# Mutations in a nanobody modelled against a DUF4363 domain-containing protein

## Starting design

The target was a DUF4363 domain-containing protein from a Pyrinomonadaceae bacterium, and the binder was a nanobody. Every structure and every change in binding described here was computed, not measured. Residues are numbered sequentially along each chain, so antibody numbering schemes do not apply.

Target sequence: MKKLLLPIALLSCLAFAGCSKDAEIESFITEFETVTQTMTSKIESGDAEGAKKVFDEKKESLKASWDGIKGARGFQVSEESKKKLMASVTKNVTALSGAVMKGAMKGGNANDMKSLLKEYQDIFKM

Starting binder sequence: DVQLVESGGGLVQPGGSLRLSCAASESILGIANMAWYRQGPGEQRELVAVIFSDGSTGYADSVKGRFTISRDNAKNMVYLLMSNLRPEDTAVYYCNRGWEEPWGQGTQVTVSS

Computed backbone of the complex, before any changes:
């Protein structure tokens, strides 16, 4: 019963082409920020391998979610949601990049952190 | 896309000074981390200085006290003032917001007597 209610609600939204993409954007922001904050914390503590593991576990979900929202136009997306999305992406990319730069200046495993940052940034490329 | 162009390199004697410039094509410098990197022959690029989005700075131990990174957001410029240069500072210097492709051409710094 509980499982049926959740899938029905999701399918109903997908079945109506005019449904707002705002919920998908909020879902992306939540997952994206959670993943990024976890990766940043691990990099700041010197755990680049742990940060990579977190990213690898979530990268396909993040890519799929991003692909579903990046082309949204018209009535599907409010201007508020667009602004939130852009602010979230900018803030979190800047935070992770900063953590990687701090780690690289300490002379640790900078190559692993640089490679991870490149893969992370590639989510936003076609 | 932000375009970044490095300049200001040259040949100097040990103990000399240079100021490197990084011109950005857009006014997003105030919300991004900006950094200088260098690459010696056969080596990977290494981070030497960063100015973070909050204005704080960081330096590699090998350049601390000799190099100063700064930015001028009104001119879309980032600078690296290099003082008391040593032969081991010889490298191609690049600016970047991270390790983002494509890199600029860089600017050569050669410290030799």
């Amino acid at each position: 019963m509980k499982k049926l209610l959740l899938p029905i609600a999701l399918l109903s939204c997908l079945a109506f082409a005019g449904c707002s993409k705002d919920a998908e954007i909020e879902s992306f922001i939540t997952e994206f920020e959670t993943v990024t904050q976890t990766m940043t914390s691990k990099i700041e503590s010197g755990d680049a391998e742990g940060a990579k593991k977190v990213f690898d576990e979530k990268k396909e979900s993040l890519k799929a979610s991003w692909d579903g929202i990046k082309g949204a136009r018209g009535f599907q997306v409010s201007e508020e949601s667009k602004k939130k999305l852009m602010a979230s992406v900018t803030k979190n990319v800047t935070a992770l990049s900063g953590a990687v730069m701090k780690g690289a200046m300490k002379g640790g495993n900078a190559n692993d952190m640089k490679s991870l940052l490149k893969e992370y940034q590639d989510i936003f490329k076609m | 896309d932000v375009q970044l162009v490095e300049s200001g390199g040259g040949l100097v004697q040990p103990g000399g000074s240079l100021r490197l410039s990084c011109a950005a094509s857009e006014s997003i410098l105030g919300i991004a981390n900006m950094a200088w990197y260098r690459q010696g022959p056969g080596e990977q690029r290494e981070l030497v200085a960063v100015i973070f989005s909050d204005g704080s700075t960081g330096y590699a131990d090998s350049v601390k006290g000799r190099f100063t990174i700064s930015r001028d957001n009104a001119k879309n410029m980032v600078y690296l003032l290099m003082s008391n240069l040593r032969p081991e500072d010889t490298a191609v210097y690049y600016c970047n917001r991270g390790w983002e492709e494509p890199w600029g051409q860089g600017t050569q710094v050669t410290v030799s007597s």

In the model, the nanobody lay mainly against helical parts of the target. From CDR1, N33 hydrogen-bonded to the backbone of the target's T94 and packed against its M101. Framework residue L47 covered the target's M101 and M105, V50 in CDR2 also met M101, and F52 sat against G98 and K102. In CDR3, the backbone of R97 hydrogen-bonded to the target's S97, W99 packed against V100, M101, A104 and K114, and E100 hydrogen-bonded to Q121. The interface thus combined a greasy centre, built around two methionines, with polar contacts around it.

Each mutation was made on the best design so far and compared with it.

## I31A

The first step changed I31 in CDR1 to alanine, and the modelled interaction was essentially unchanged. I31 had made only light contact with the target's T90 and T94; A31 kept a slight touch on T94. The backbone hydrogen bond from R97 to the target's S97 also disappeared. Isoleucine's extra bulk probably contributed little here. The starting design remained the best design so far.

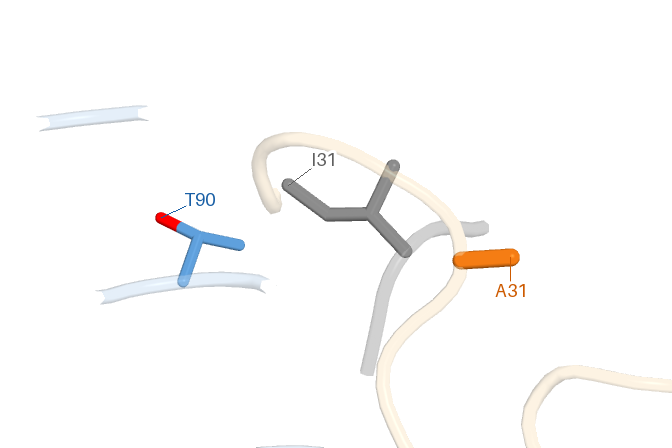
Close-up of I31A, with the old side chain in gray, the new one in orange and the target's T90 in blue. Throughout, dashed lines are the polar contacts of just the one model drawn; the text counts only contacts that most of the models share.

## T57I

Replacing T57 in CDR2 with isoleucine made the modelled interaction stronger, and the mutation was carried forward. Neither side chain held a steady contact with the target, so the contacts do not explain the gain directly. Elsewhere, the hydrogen bond from E100 to the target's Q121 was lost, while the backbone of the binder's G98 formed one to the same residue.

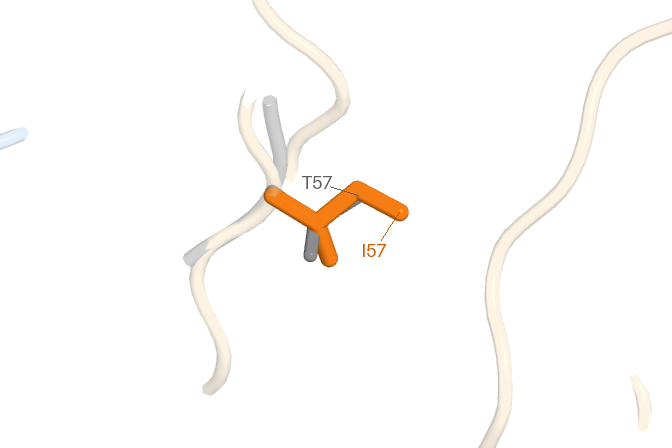
Close-up of T57I, with no target residue close enough to be drawn.

## G58E and G98L

This step paired G58E in CDR2 with G98L in CDR3, and the modelled interaction became much weaker. G58 had lightly touched the target's M105, and the backbone of the binder's G98 had hydrogen-bonded to Q121. The double mutant had no reliably predicted placement on the target, so its new contacts could not be read. Both mutations replaced glycine with a much larger residue, which may have disturbed the fit, but the pair does not show which did the damage. Neither was kept.

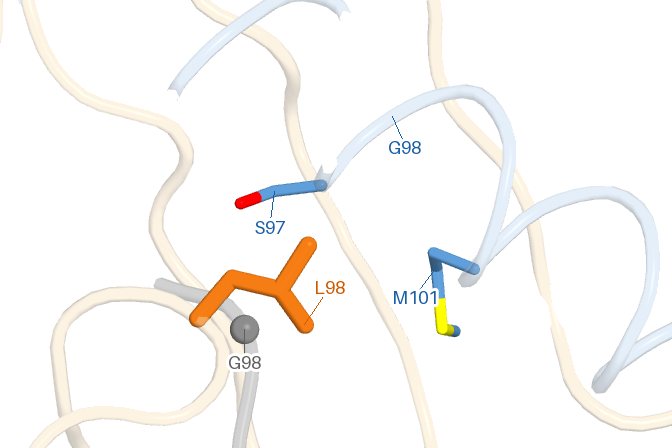
Close-up of G98L, with the target's S97, G98 and M101.

## E101W

Changing E101 in CDR3 to tryptophan left the modelled interaction much weaker. E101 had formed a salt bridge with the target's K118, whereas W101 made only slight contact with Q121. Losing a negative charge opposite a lysine is a likely part of the cost. The surroundings shifted too: E100 gained contacts with K118 and Q121, but V50 lost M105, and W99 lost V100 and M101. The mutation was dropped.

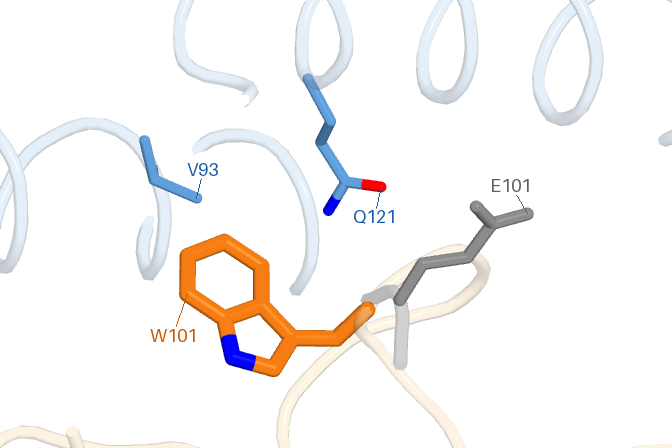
Close-up of E101W, with the old binder laid onto the new pose and the target's V93 and Q121 drawn.

## G58L

At position 58 in CDR2, leucine in place of glycine gave a weaker modelled interaction. The new side chain did find partners, packing against the target's K102 and M105 where G58 had only brushed M105. In exchange, V50 lost its contact with M105, and the backbone hydrogen bond from the binder's G98 to Q121 vanished. The added bulk may have gained local contact at the expense of its neighbours. G58 stayed.

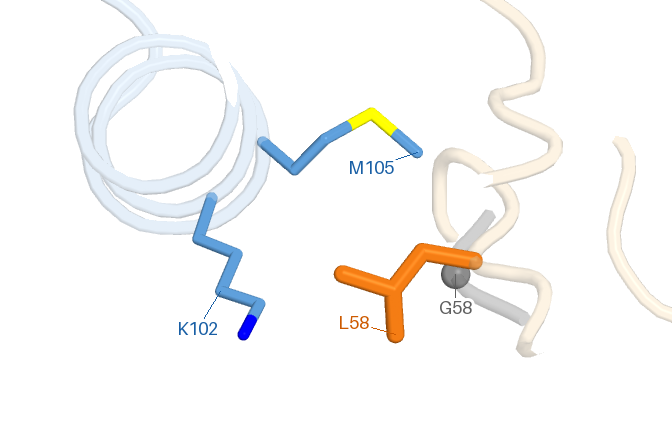
Close-up of G58L, with the target's K102 and M105.

## E100S

With E100 in CDR3 shortened to serine, the modelled interaction was weaker. Direct contact hardly differed, since both residues touched the target's Q121 only lightly. The clearer change was next door, where W99 gave up V100 and M101 and packed against L117 instead. That shift may account for the loss, although the contacts do not show why serine would cause it. E100 was retained.

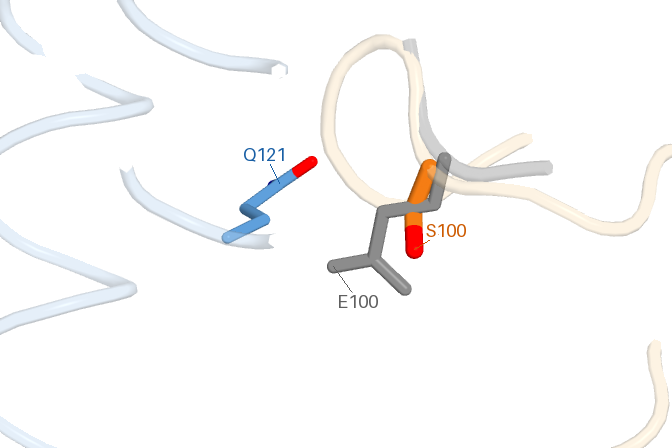
Close-up of E100S, with the target's Q121.

## G58Y

Tyrosine at position 58 made the modelled interaction much weaker. G58 had made slight contact with the target's M105; with Y58, the model no longer placed the binder reliably, so no replacement contacts can be described. As with G58L, the side chain was far larger than glycine's, and its size may have been hard to accommodate. The best design so far did not change.

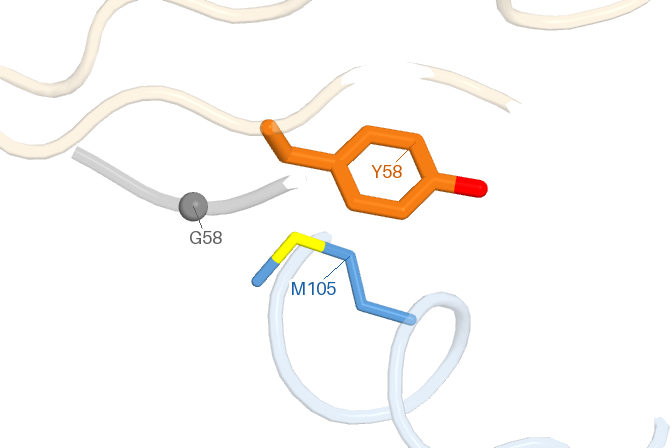
Close-up of G58Y, with the target's M105.

## N33E

N33 in CDR1 was changed to glutamate, and the modelled interaction became much weaker. In the best design so far, N33 hydrogen-bonded to the backbone of the target's T94 and packed against M101. The variant had no dependable pose in which to look for those contacts. Glutamate is longer than asparagine and negatively charged, and either property may be unwelcome here. N33 was kept.

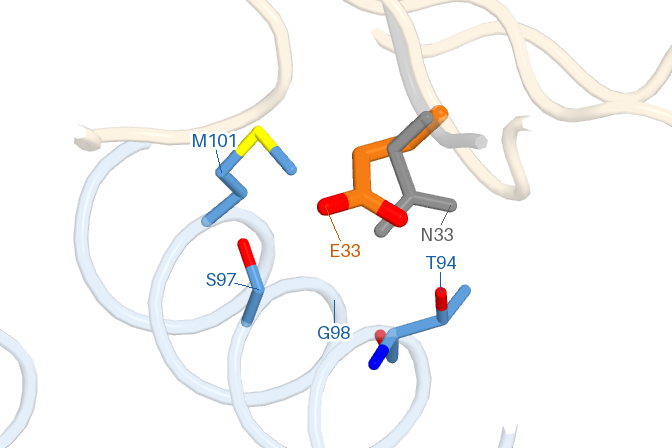
Close-up of N33E laid onto the earlier design's pose, with the target's T94, S97, G98 and M101.

## N33R

Arginine at the same position also left the modelled interaction much weaker. Again, the hydrogen bond to T94 and the packing against M101 had no confidently modelled replacement. Arginine carries the opposite charge to glutamate, so the sign of the charge alone is unlikely to be the problem; a long, charged side chain seems a poor match for the site. The mutation was rejected.

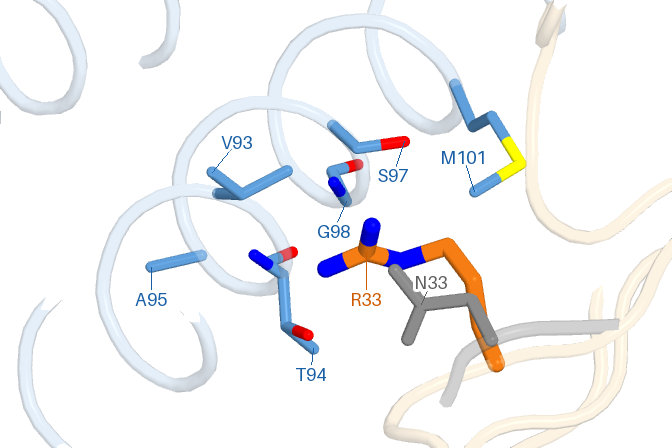
Close-up of N33R laid onto the earlier design's pose, with the target's V93, T94, A95, S97, G98 and M101.

## I31H

Histidine in place of I31 gave a weaker modelled interaction. The light contact with the target's T90 was lost and a slight touch on T94 remained. I31A had shown the same local change without a predicted penalty, so losing T90 does not by itself explain the result. Histidine's greater polarity may suit this spot less well. I31 remained in place.

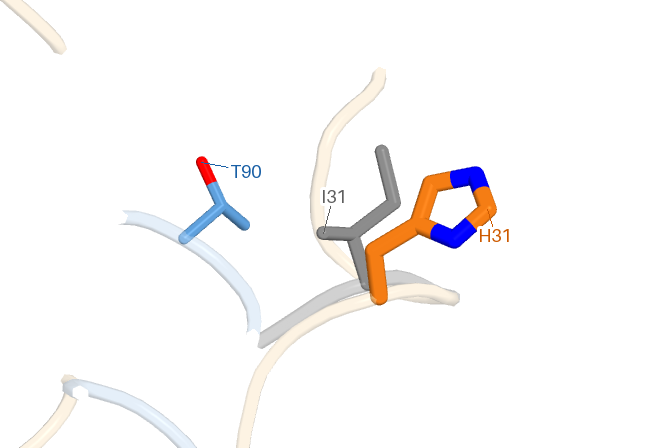
Close-up of I31H, with the target's T90.

## E101K

Reversing the charge at position 101 with lysine made the modelled interaction weaker. The salt bridge between E101 and the target's K118 was lost, and K101 made no steady contact of its own. Two positive charges would be expected to repel, which fits the result. The mutation was not carried forward.

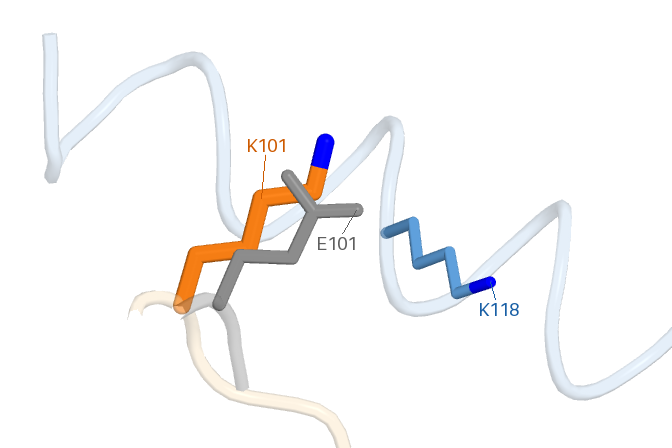
Close-up of E101K, with the target's K118.

## R97S

The modelled interaction was weaker when R97 in CDR3 became serine. R97 had lightly touched the target's S97 and M101; the shorter S97 of the binder reached only the target's S97. The nearby backbone hydrogen bond from the binder's G98 to Q121 was lost as well. Reduced reach may have contributed. R97 was kept.

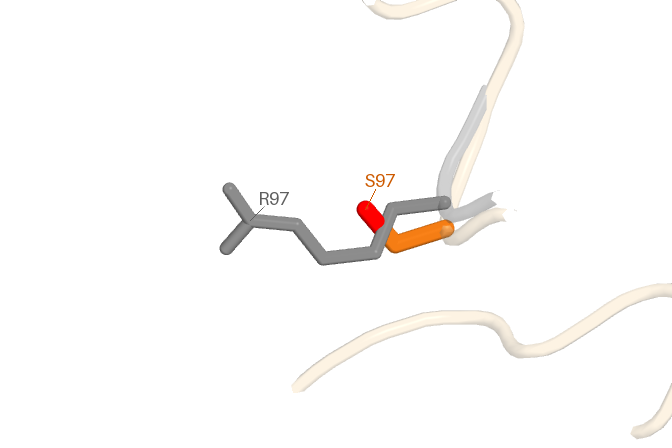
Close-up of R97S, with no target residue close enough to be drawn.

## W99Y

Tyrosine in place of W99 in CDR3 made the modelled interaction stronger, and Y99 was carried forward. W99 had packed against the target's V100, M101, A104 and K114. Y99 kept V100, M101 and K114, gave up A104 and picked up L117. The smaller side chain is still aromatic, which probably helped it preserve most of the packing.

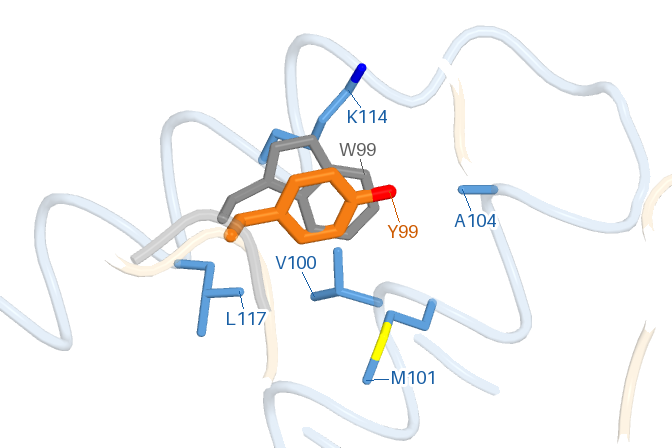
Close-up of W99Y, with the target's V100, M101, A104, K114 and L117.

## N33I

Isoleucine at position 33 left the modelled interaction much weaker. By this point N33 hydrogen-bonded to both the backbone of T94 and S97 on the target, besides packing against M101. The isoleucine variant could not be placed with confidence. Its side chain is similar in size to asparagine's but cannot hydrogen-bond, so lost polarity is a plausible cause. N33 stayed once more.

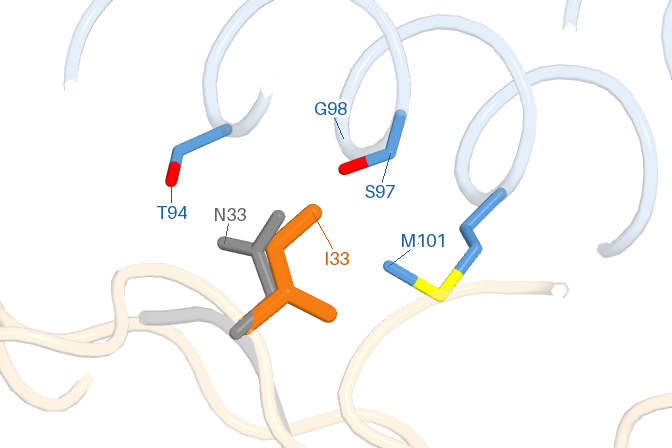
Close-up of N33I laid onto the earlier design's pose, with the target's T94, S97, G98 and M101.

## A32I and G58D

This step combined A32I in CDR1 with G58D in CDR2, and the modelled interaction became stronger. Both mutations were carried forward. A32 had lightly touched the target's T94, and I32 lightly touched T90 as well. G58's slight contact with M105 became firmer packing from D58. N33 lost its hydrogen bond to S97, evidently without cancelling the gain. The extra contacts may have helped, but neither mutation was tested alone, so the credit cannot be divided.

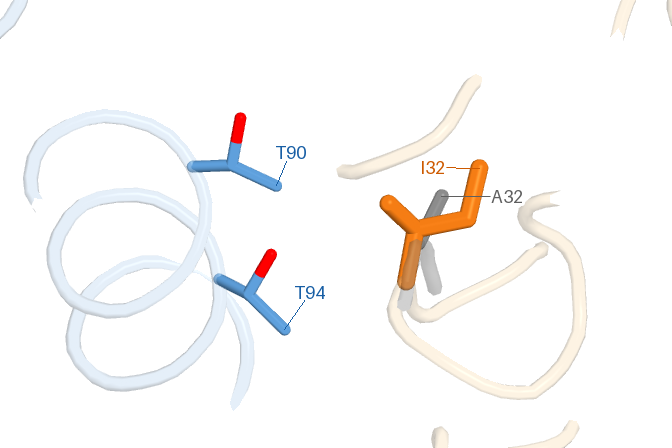
Close-up of A32I, with the target's T90 and T94.

## G30R

Arginine in place of G30 in CDR1 left the modelled interaction about the same. Neither residue held a steady contact with the target. The backbone of I31 gained a hydrogen bond to T94, but this brought no clear predicted benefit. G30 was kept.

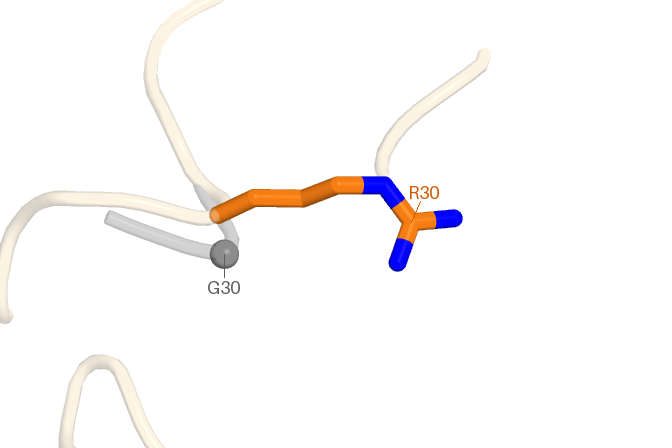
Close-up of G30R, with no target residue close enough to be drawn.

## Final design

The overall best was the design carrying T57I, W99Y, A32I and G58D. Its modelled interaction was much stronger than that of the starting design, and its interface was predicted with confidence.

Final binder sequence: DVQLVESGGGLVQPGGSLRLSCAASESILGIINMAWYRQGPGEQRELVAVIFSDGSIDYADSVKGRFTISRDNAKNMVYLLMSNLRPEDTAVYYCNRGYEEPWGQGTQVTVSS

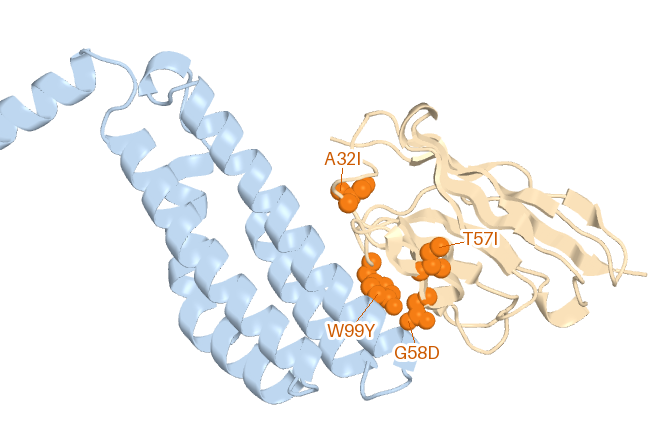
The whole final complex, with the target in pale blue, the binder in pale orange and the side chains that differ from the start as orange spheres.

## What this target wants from a binder

The predictions favor a greasy centre over the target's M101 and M105, with polar contacts around it. L47 and V50 supply hydrophobic packing, and F52 adds an aromatic ring against G98 and K102. At position 99 an aromatic side chain is a sound choice: tyrosine was predicted to do better than tryptophan, reaching V100, M101, K114 and L117.

Position 33 calls for a small, uncharged, polar residue. Asparagine bonds to the backbone of T94 and packs against M101, while glutamate, arginine and isoleucine all fared much worse. Position 101 favors a negative charge facing K118; both tryptophan and lysine lost that pairing. Keeping E100 and R97 is also favored, though only serine was tried at each.

Position 58 needs care. Leucine and tyrosine were unfavorable, and glutamate failed alongside G98L, so its own effect is unknown. Aspartate was accepted together with A32I, which makes it a promising choice but not an independently proven one. The binder's G98 offers a backbone hydrogen bond to Q121, and replacing it is a risk, though that too was tested only in a pair.

At position 31, alanine was tolerated and histidine was not, which hints at a nonpolar preference. T57I was predicted to help without touching the target, a reminder that new contacts are not a complete guide: G58L gained some and still came out weaker.